The surface covered by the binder lay mostly on β-strands of a YbjN domain-containing protein from Avibacterium, where aromatic and aliphatic side chains mixed with charged and polar ones. The binder was a 121-residue nanobody, and residues were numbered sequentially along each chain, not by an antibody scheme. All structures were computed, so every effect on binding was a prediction rather than a measurement.

Target: MIWRHKCEISYRSILGVKRKKEVVFMKIFNLFKTVCYRVAIATVILFGSYITSQSVYAETKTATVYTKFSDQEIINIAKEYYPKVELELLEKGLIRLTLDTGINIFIYNTREGGSLSFFSYRTEEDVTLTKINQWNQEKRFLKLYKDKDGNLFLQADLYVEAGITKEYLGTFIKTVAIFINYLFYI

Starting nanobody: QVQLQESGGGVVGPGGSLRLACAFSGRTLGLLRIAWFRQTPGEERDFVAAILWNLGITSYGDFVEGRFTITRDNAKNTVNLQMNFLKPEDTADYYCAALDIGPGGKTYKYWGQGTQVTVSS

Modelled complex:
Amino acid sequence: MIWRHKCEISYRSILGVKRKKEVVFMKIFNLFKTVCYRVAIATVILFGSYITSQSVYAETKTATVYTKFSDQEIINIAKEYYPKVELELLEKGLIRLTLDTGINIFIYNTREGGSLSFFSYRTEEDVTLTKINQWNQEKRFLKLYKDKDGNLFLQADLYVEAGITKEYLGTFIKTVAIFINYLFYI
Amino acid sequence: QVQLQESGGGVVGPGGSLRLACAFSGRTLGLLRIAWFRQTPGEERDFVAAILWNLGITSYGDFVEGRFTITRDNAKNTVNLQMNFLKPEDTADYYCAALDIGPGGKTYKYWGQGTQVTVSS
Repeated sequence: MIWRHKCEISYRSILGVKRKKEVVFMKIFNLFKTVCYRVAIATVILFGSYITSQSVYAETKTATVYTKFSDQEIINIAKEYYPKVELELLEKGLIRLTLDTGINIFIYNTREGGSLSFFSYRTEEDVTLTKINQWNQEKRFLKLYKDKDGNLFLQADLYVEAGITKEYLGTFIKTVAIFINYLFYI
Repeated sequence: QVQLQESGGGVVGPGGSLRLACAFSGRTLGLLRIAWFRQTPGEERDFVAAILWNLGITSYGDFVEGRFTITRDNAKNTVNLQMNFLKPEDTADYYCAALDIGPGGKTYKYWGQGTQVTVSS
């Protein structure tokens, strides 16, 4: 009972590859049997790349899920996953990420990190609404728009309240920054 | 250059409500963050609330605890601060300020004159 509860919590992370073990070393595994202990410690599985057609599932990996992030947590994660960028907390809830290309990306942290907006903008762009609409039909993951003052925005949003991992956020930050940098000049 | 003018301050009893307004002009391009700060004599300014004008995204100081709401009126170029359940410790001068985050500054460069809020028993 207790073992199943803890194991289910520990394996929520899903790996893209499943791994099956072969029996050739089953005797060795039986010597190290500590059923709940194995799961609780997450140490044992492993021999075996004896790899065959396999499922890899949460054999040792647990993933903590977060429904919000503080400004400092976002900065730390961004530095871990994209060390070349410069990060600055401009004020509570507003982080500037500066690429080595000089492009600024702003991260707006709302609801104590429950949702995030990633955006960049230009003030000297003469782009028609027709062109903007065509761009949005052709491109994915970002939206392009003019505000009422004529600024051209490139934006992505991330809903965090349903729960994401630190790895998801770090990868998302890097990916969005790369997309914004690549698509900044239309 | 951004010009800011606050209004709506006054005297109210504990548990009362006030609505502050900040009218701004002069801004045409860029990314404008408009914020309310408050200050009591001899203390640092406290962050109350902010709105990113272009996107409408809001943030609040921790002491607000759901009592205040910042909103924008795009047609009037105004930002409003609805303050409910006011406490004596909310007594302060309230300032509207603006930051153009485009140049990367983190210092609010444009400030209004302030409006006094007094919560008295």

At the start, CDR1 and CDR2 rested against the target's Tyr108, Phe119, Tyr121, Tyr145 and Phe153, while CDR3 reached its Glu88, Glu91 and Leu94. Each design was made from the running best, initially this starting sequence.

With I57F in CDR2, the binder was predicted to bind the target more tightly. Ile57 had touched only target Tyr108, whereas Phe57 also reached Ser117 and Phe119, suggesting that the larger ring covered more of the sheet. Binder Lys106 also gained a hydrogen bond to the backbone of target Leu89. The swap was carried forward.

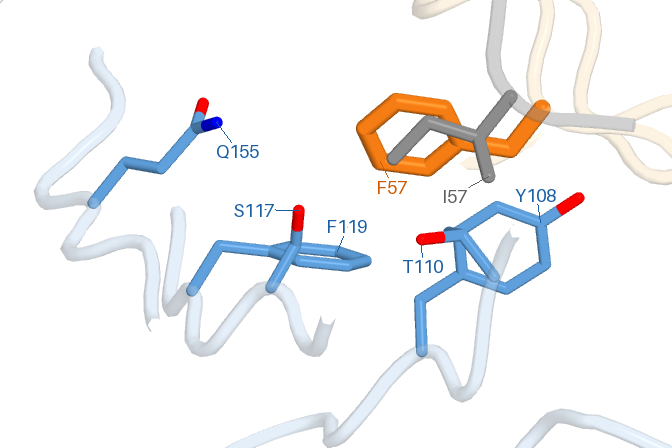
I57F, with the old side chain in gray, the new one in orange, and target residues including Tyr108, Ser117 and Phe119 in blue. Dashes in these pictures mark polar contacts in a single prediction; the discussion ignores those that don't recur across predictions.

Modeling suggested that, upon L31E in CDR1, the binder lost much of its affinity. Leu31 had nestled among target Phe106, Phe119, Tyr121 and Phe153, and with glutamate there the complex could not be placed reliably. Burying a carboxylate among aromatic rings, with no countercharge, was the likely cost. Leucine stayed.

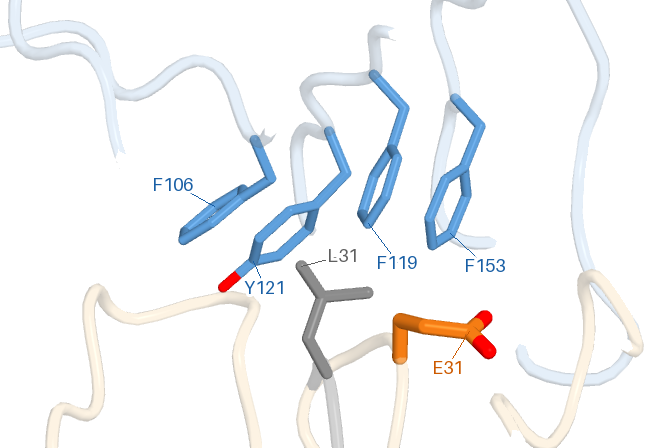
L31E among target Phe106, Phe119, Tyr121 and Phe153.

Predicted binding with N54K in CDR2 worsened. Asn54 had hydrogen-bonded to target Asp147 and leaned on Phe153; Lys54 kept only the ring contact. Although lysine can pair with aspartate, no salt bridge appeared, so the short amide probably suited the spacing better. The swap was dropped.

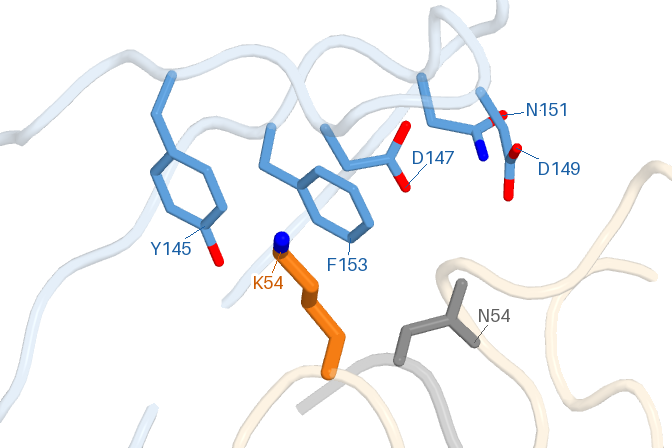
N54K beside target Asp147, Asp149 and Phe153.

For L31V and A35Y in CDR1, together with Y108K in CDR3, computed binding went down sharply. No dependable binding mode remained. Leu31 had occupied the aromatic cluster, the binder's own Tyr108 had hydrogen-bonded to target Glu91, and Ala35 had made no stable contact. Valine may have been too short for the cluster, but the three effects could not be separated, and none of the swaps was kept.

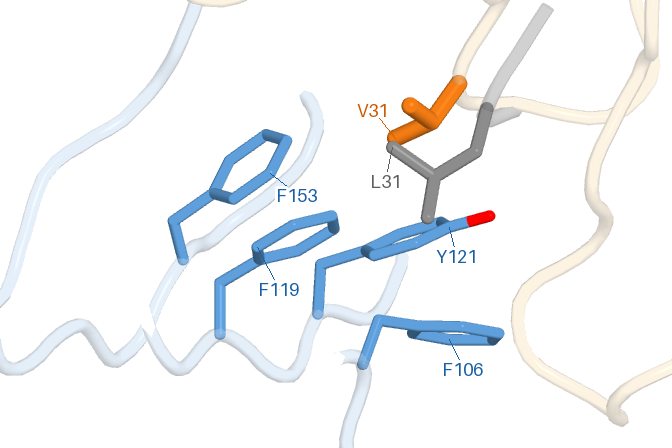
L31V with target Phe106, Phe119, Tyr121 and Phe153.

With L52Q introduced in CDR2, the target was expected to be held far more weakly. Leu52 had lain against target Phe119, and the glutamine design had no convincing placement. A polar amide was presumably a poor replacement for hydrocarbon against that ring. The running best stood.

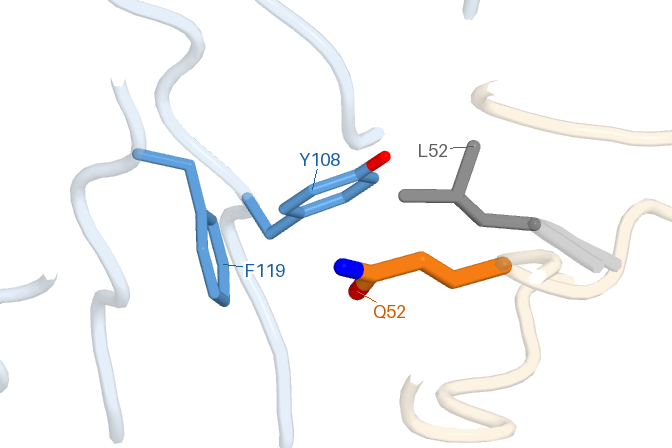
L52Q near target Tyr108 and Phe119.

As a result of R33Y in CDR1, predicted affinity was gained. Arg33 had formed a salt bridge with target Glu91. Tyr33 gave that up but still touched Glu91 and added Leu94. Elsewhere, binder Ile101 left Leu94, and the backbone of binder Gly102 gained a hydrogen bond to target Arg96. Ring packing seemed to be worth more here than the charge pair, and this design became the running best.

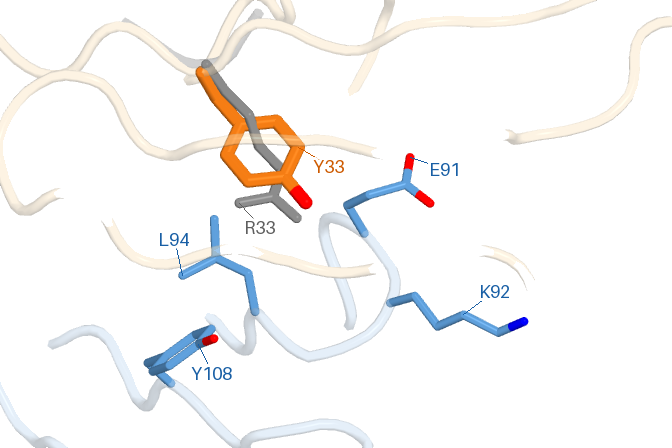
R33Y beside target Glu91, Lys92, Leu94 and Tyr108.

With L55K in CDR2, the binder was predicted to bind more loosely. Leu55 had fitted against target Phe119, Tyr145 and Phe153. Lys55 retained both phenylalanines and hydrogen-bonded to Tyr145 and Gln155. Binder Lys106 traded its contact with target Leu90 for a salt bridge to Glu88, and the Gly102 bond disappeared. The new polar interactions apparently did not repay the cost of putting a charge among rings, and the swap was discarded.

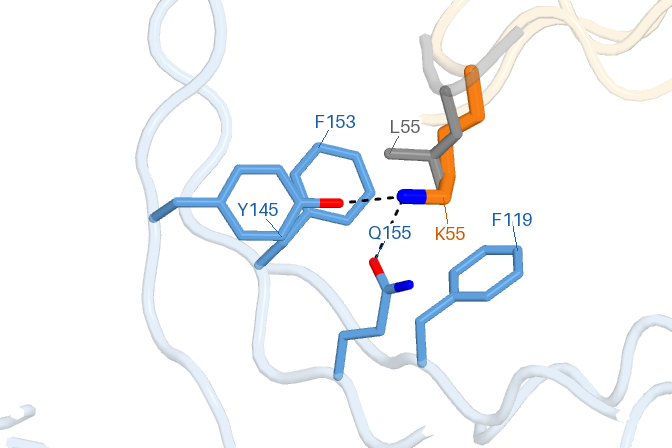
L55K among target Phe119, Tyr145, Phe153 and Gln155.

Modeling suggested that, upon L29D and Y33R in CDR1 and F57R in CDR2, the binder lost a great deal of affinity. Leu29 had touched target Thr123 and Asp149, Tyr33 had covered Glu91 and Leu94, and Phe57 had spanned Tyr108, Ser117 and Phe119. With all three packing residues replaced by charged ones, no trustworthy complex emerged, and no single swap could be blamed. All were dropped.

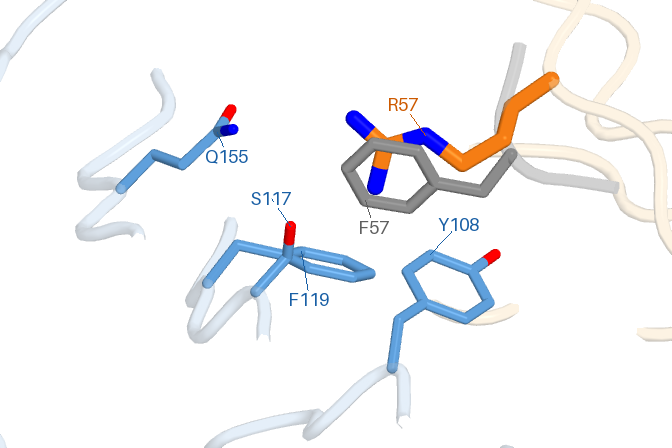
F57R near target Tyr108, Ser117 and Phe119.

Computed binding with L29I in CDR1 worsened. Ile29 lost leucine's contacts with target Thr123 and Asp149, and neighboring Gly30 lost its backbone hydrogen bond to target Asn151. The binder's Gly102 bond went too, and its Lys106 again moved from target Leu90 to Glu88. Branching next to the backbone may have shifted the loop, even though size and hydrophobicity hardly changed. Leu29 was retained.

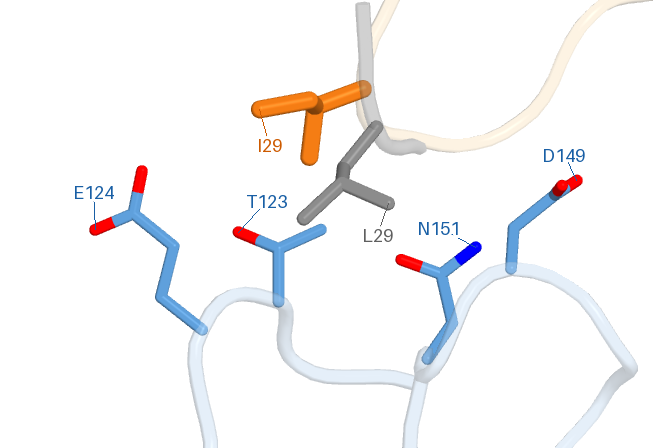
L29I beside target Thr123, Asp149 and Asn151.

For Y33P in CDR1, predicted binding went down steeply. Tyr33 had rested on target Glu91 and Leu94, while the proline design found no well-defined position on the target. Proline removed both the aromatic ring and a backbone NH, so it may have disturbed the local fold as well as the packing. Tyrosine stayed.

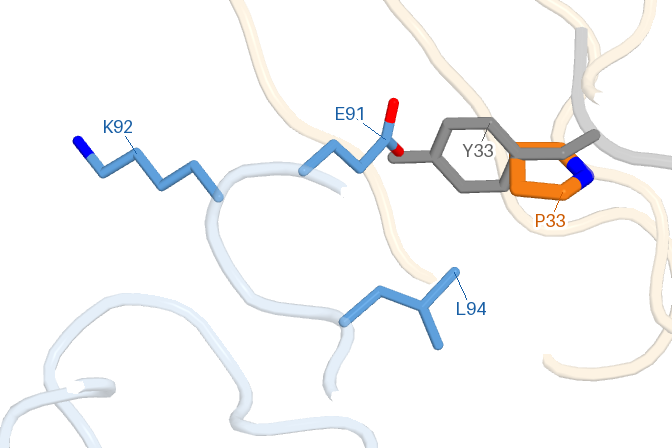
Y33P with target Glu91, Lys92 and Leu94.

With L32I in CDR1, S59T in CDR2 and K109V in CDR3 introduced together, the target was expected to be held far more tightly. Ser59 had only grazed target Lys92; Thr59 settled against it and hydrogen-bonded to target Tyr108. Positions 32 and 109 made no lasting target contact before or after.

Further away, binder Tyr33 reached target Tyr108, binder Leu99 met target Leu90, and the backbone of binder Ile101 bonded to target Tyr121. The binder lost backbone hydrogen bonds from Thr58 and Gly102, along with its Lys106 contact with Leu90. Threonine offered the most direct explanation, but the other swaps could have repositioned the loops, and none was tested alone. All three entered the running best.

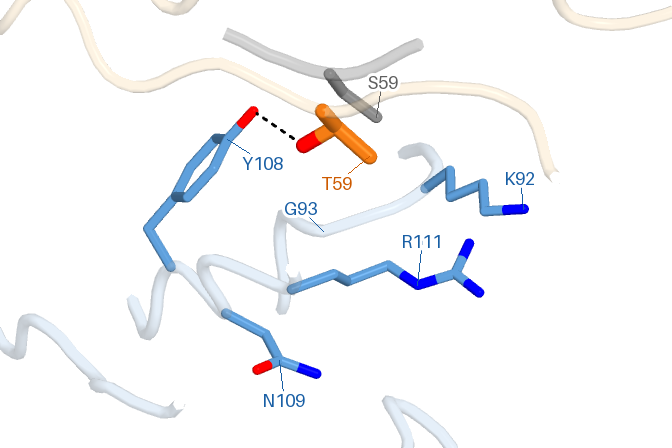
S59T near target Lys92, Gly93 and Tyr108.

As a result of G30K and L31Y in CDR1 and F57H in CDR2, much of the predicted affinity was lost. Gly30 had bonded through its backbone to target Asn151, Leu31 had filled the aromatic cluster, and Phe57 had by now lain on target Tyr108, Thr110 and Ser117. The new complex was too uncertain to read. Crowding in CDR1 and a more polar ring at 57 were both possible causes. The design was set aside.

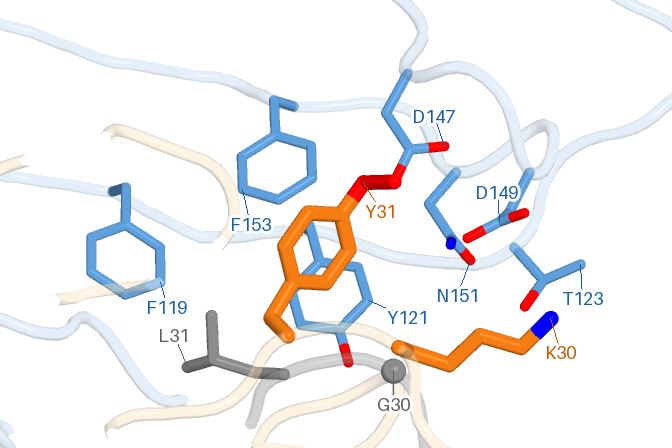
L31Y and G30K with target Phe119, Tyr121, Asn151 and Phe153.

With Y33R alone in CDR1, the binder was predicted to bind far more loosely. Arg33 restored the salt bridge to target Glu91 and kept tyrosine's contacts with Leu94 and the Lys92 backbone, but missed target Tyr108. Three other binder contacts vanished: Asn54 with target Phe153, Leu99 with Leu90, and Pro103 with Asn104. A salt bridge from binder Arg27 to target Asp149 and renewed packing of Phe57 on target Phe119 did not compensate. Tyrosine had thus outperformed arginine in two backgrounds, probably through better packing, and it was kept.

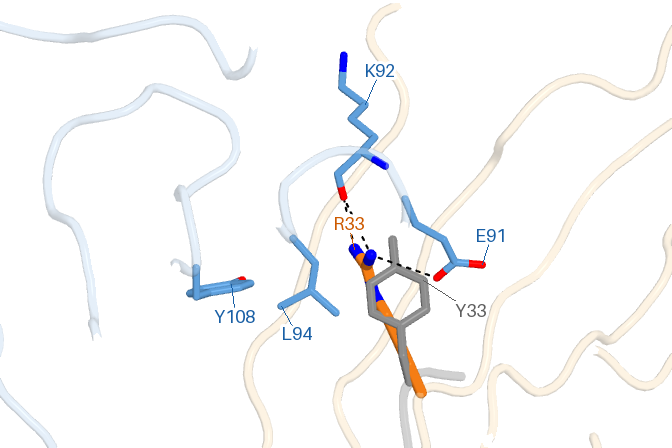
Y33R beside target Glu91, Lys92, Leu94 and Tyr108.

Modeling suggested that, upon F57R and T58P in CDR2 and I101A in CDR3, the binder suffered a large loss of affinity. Phe57 had covered target Tyr108, Thr110 and Ser117, while Thr58 had only brushed that tyrosine. Ile101 had pressed against target Leu90 and Phe106. No reliable arrangement survived, perhaps because two hydrophobic side chains were lost while proline constrained the backbone. Their shares were unresolved, and the running best was unchanged.

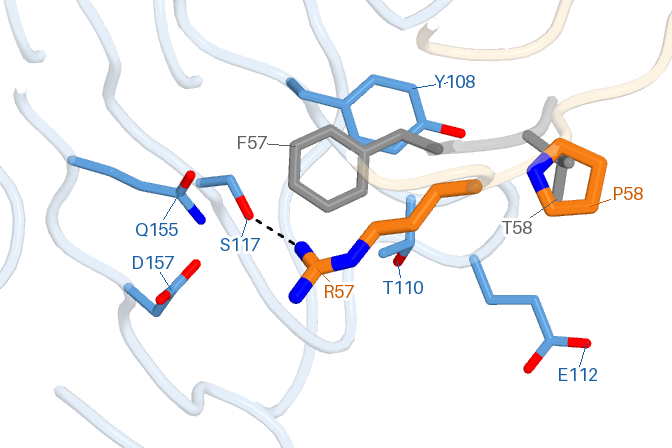
F57R and T58P near target Tyr108, Thr110 and Ser117.

Predicted binding with G30Y in CDR1 and F57L and T58N in CDR2 worsened. Tyr30 reached target Tyr121 and Thr123, and the backbone bond to Asn151 passed to binder Leu29. Leu57 touched and backbone-bonded to target Tyr108 but lost Thr110 and Ser117, while the Asn58 backbone bonded to Thr110. In CDR3, Leu99 left target Leu90, and Pro103 left target Asn104 and Tyr121. The losses seemed to outweigh the gains, though no swap was isolated, and the design was not retained.

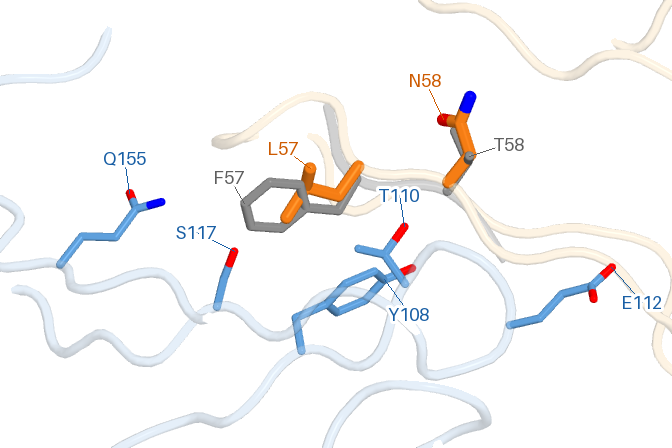
F57L and T58N with target Tyr108, Thr110 and Ser117.

The best design overall carried L32I, R33Y, I57F, S59T and K109V. It was predicted to bind far more tightly than the starting nanobody, and its interface was modeled with confidence.

Final nanobody: QVQLQESGGGVVGPGGSLRLACAFSGRTLGLIYIAWFRQTPGEERDFVAAILWNLGFTTYGDFVEGRFTITRDNAKNTVNLQMNFLKPEDTADYYCAALDIGPGGKTYVYWGQGTQVTVSS

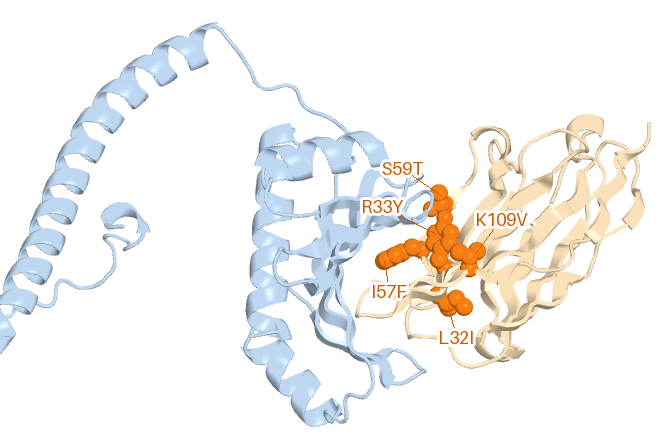
The whole final complex, with the target in pale blue, the binder in pale orange, and side chains that differ from the start as orange spheres.

Taken together, the predictions favored hydrophobic coverage of the target's aromatic sheet. Leucines at binder positions 31, 52 and 55 converged on target Phe119, and each fared worse when singly replaced by a charged or polar residue. Rings were preferred nearby, with Tyr33 against target Glu91, Leu94 and Tyr108, and Phe57 against Tyr108 and Ser117. The models also favored leucine over isoleucine at 29, the short amide of Asn54 facing target Asp147, and Thr59 in the company of Ile32 and Val109. The Gly30 backbone and CDR3 residues Leu99, Ile101 and Pro103 added contacts, although none was tested alone. The predictions argued against charges among the target's rings, proline at 33, and giving up close packing merely to gain a salt bridge or hydrogen bond.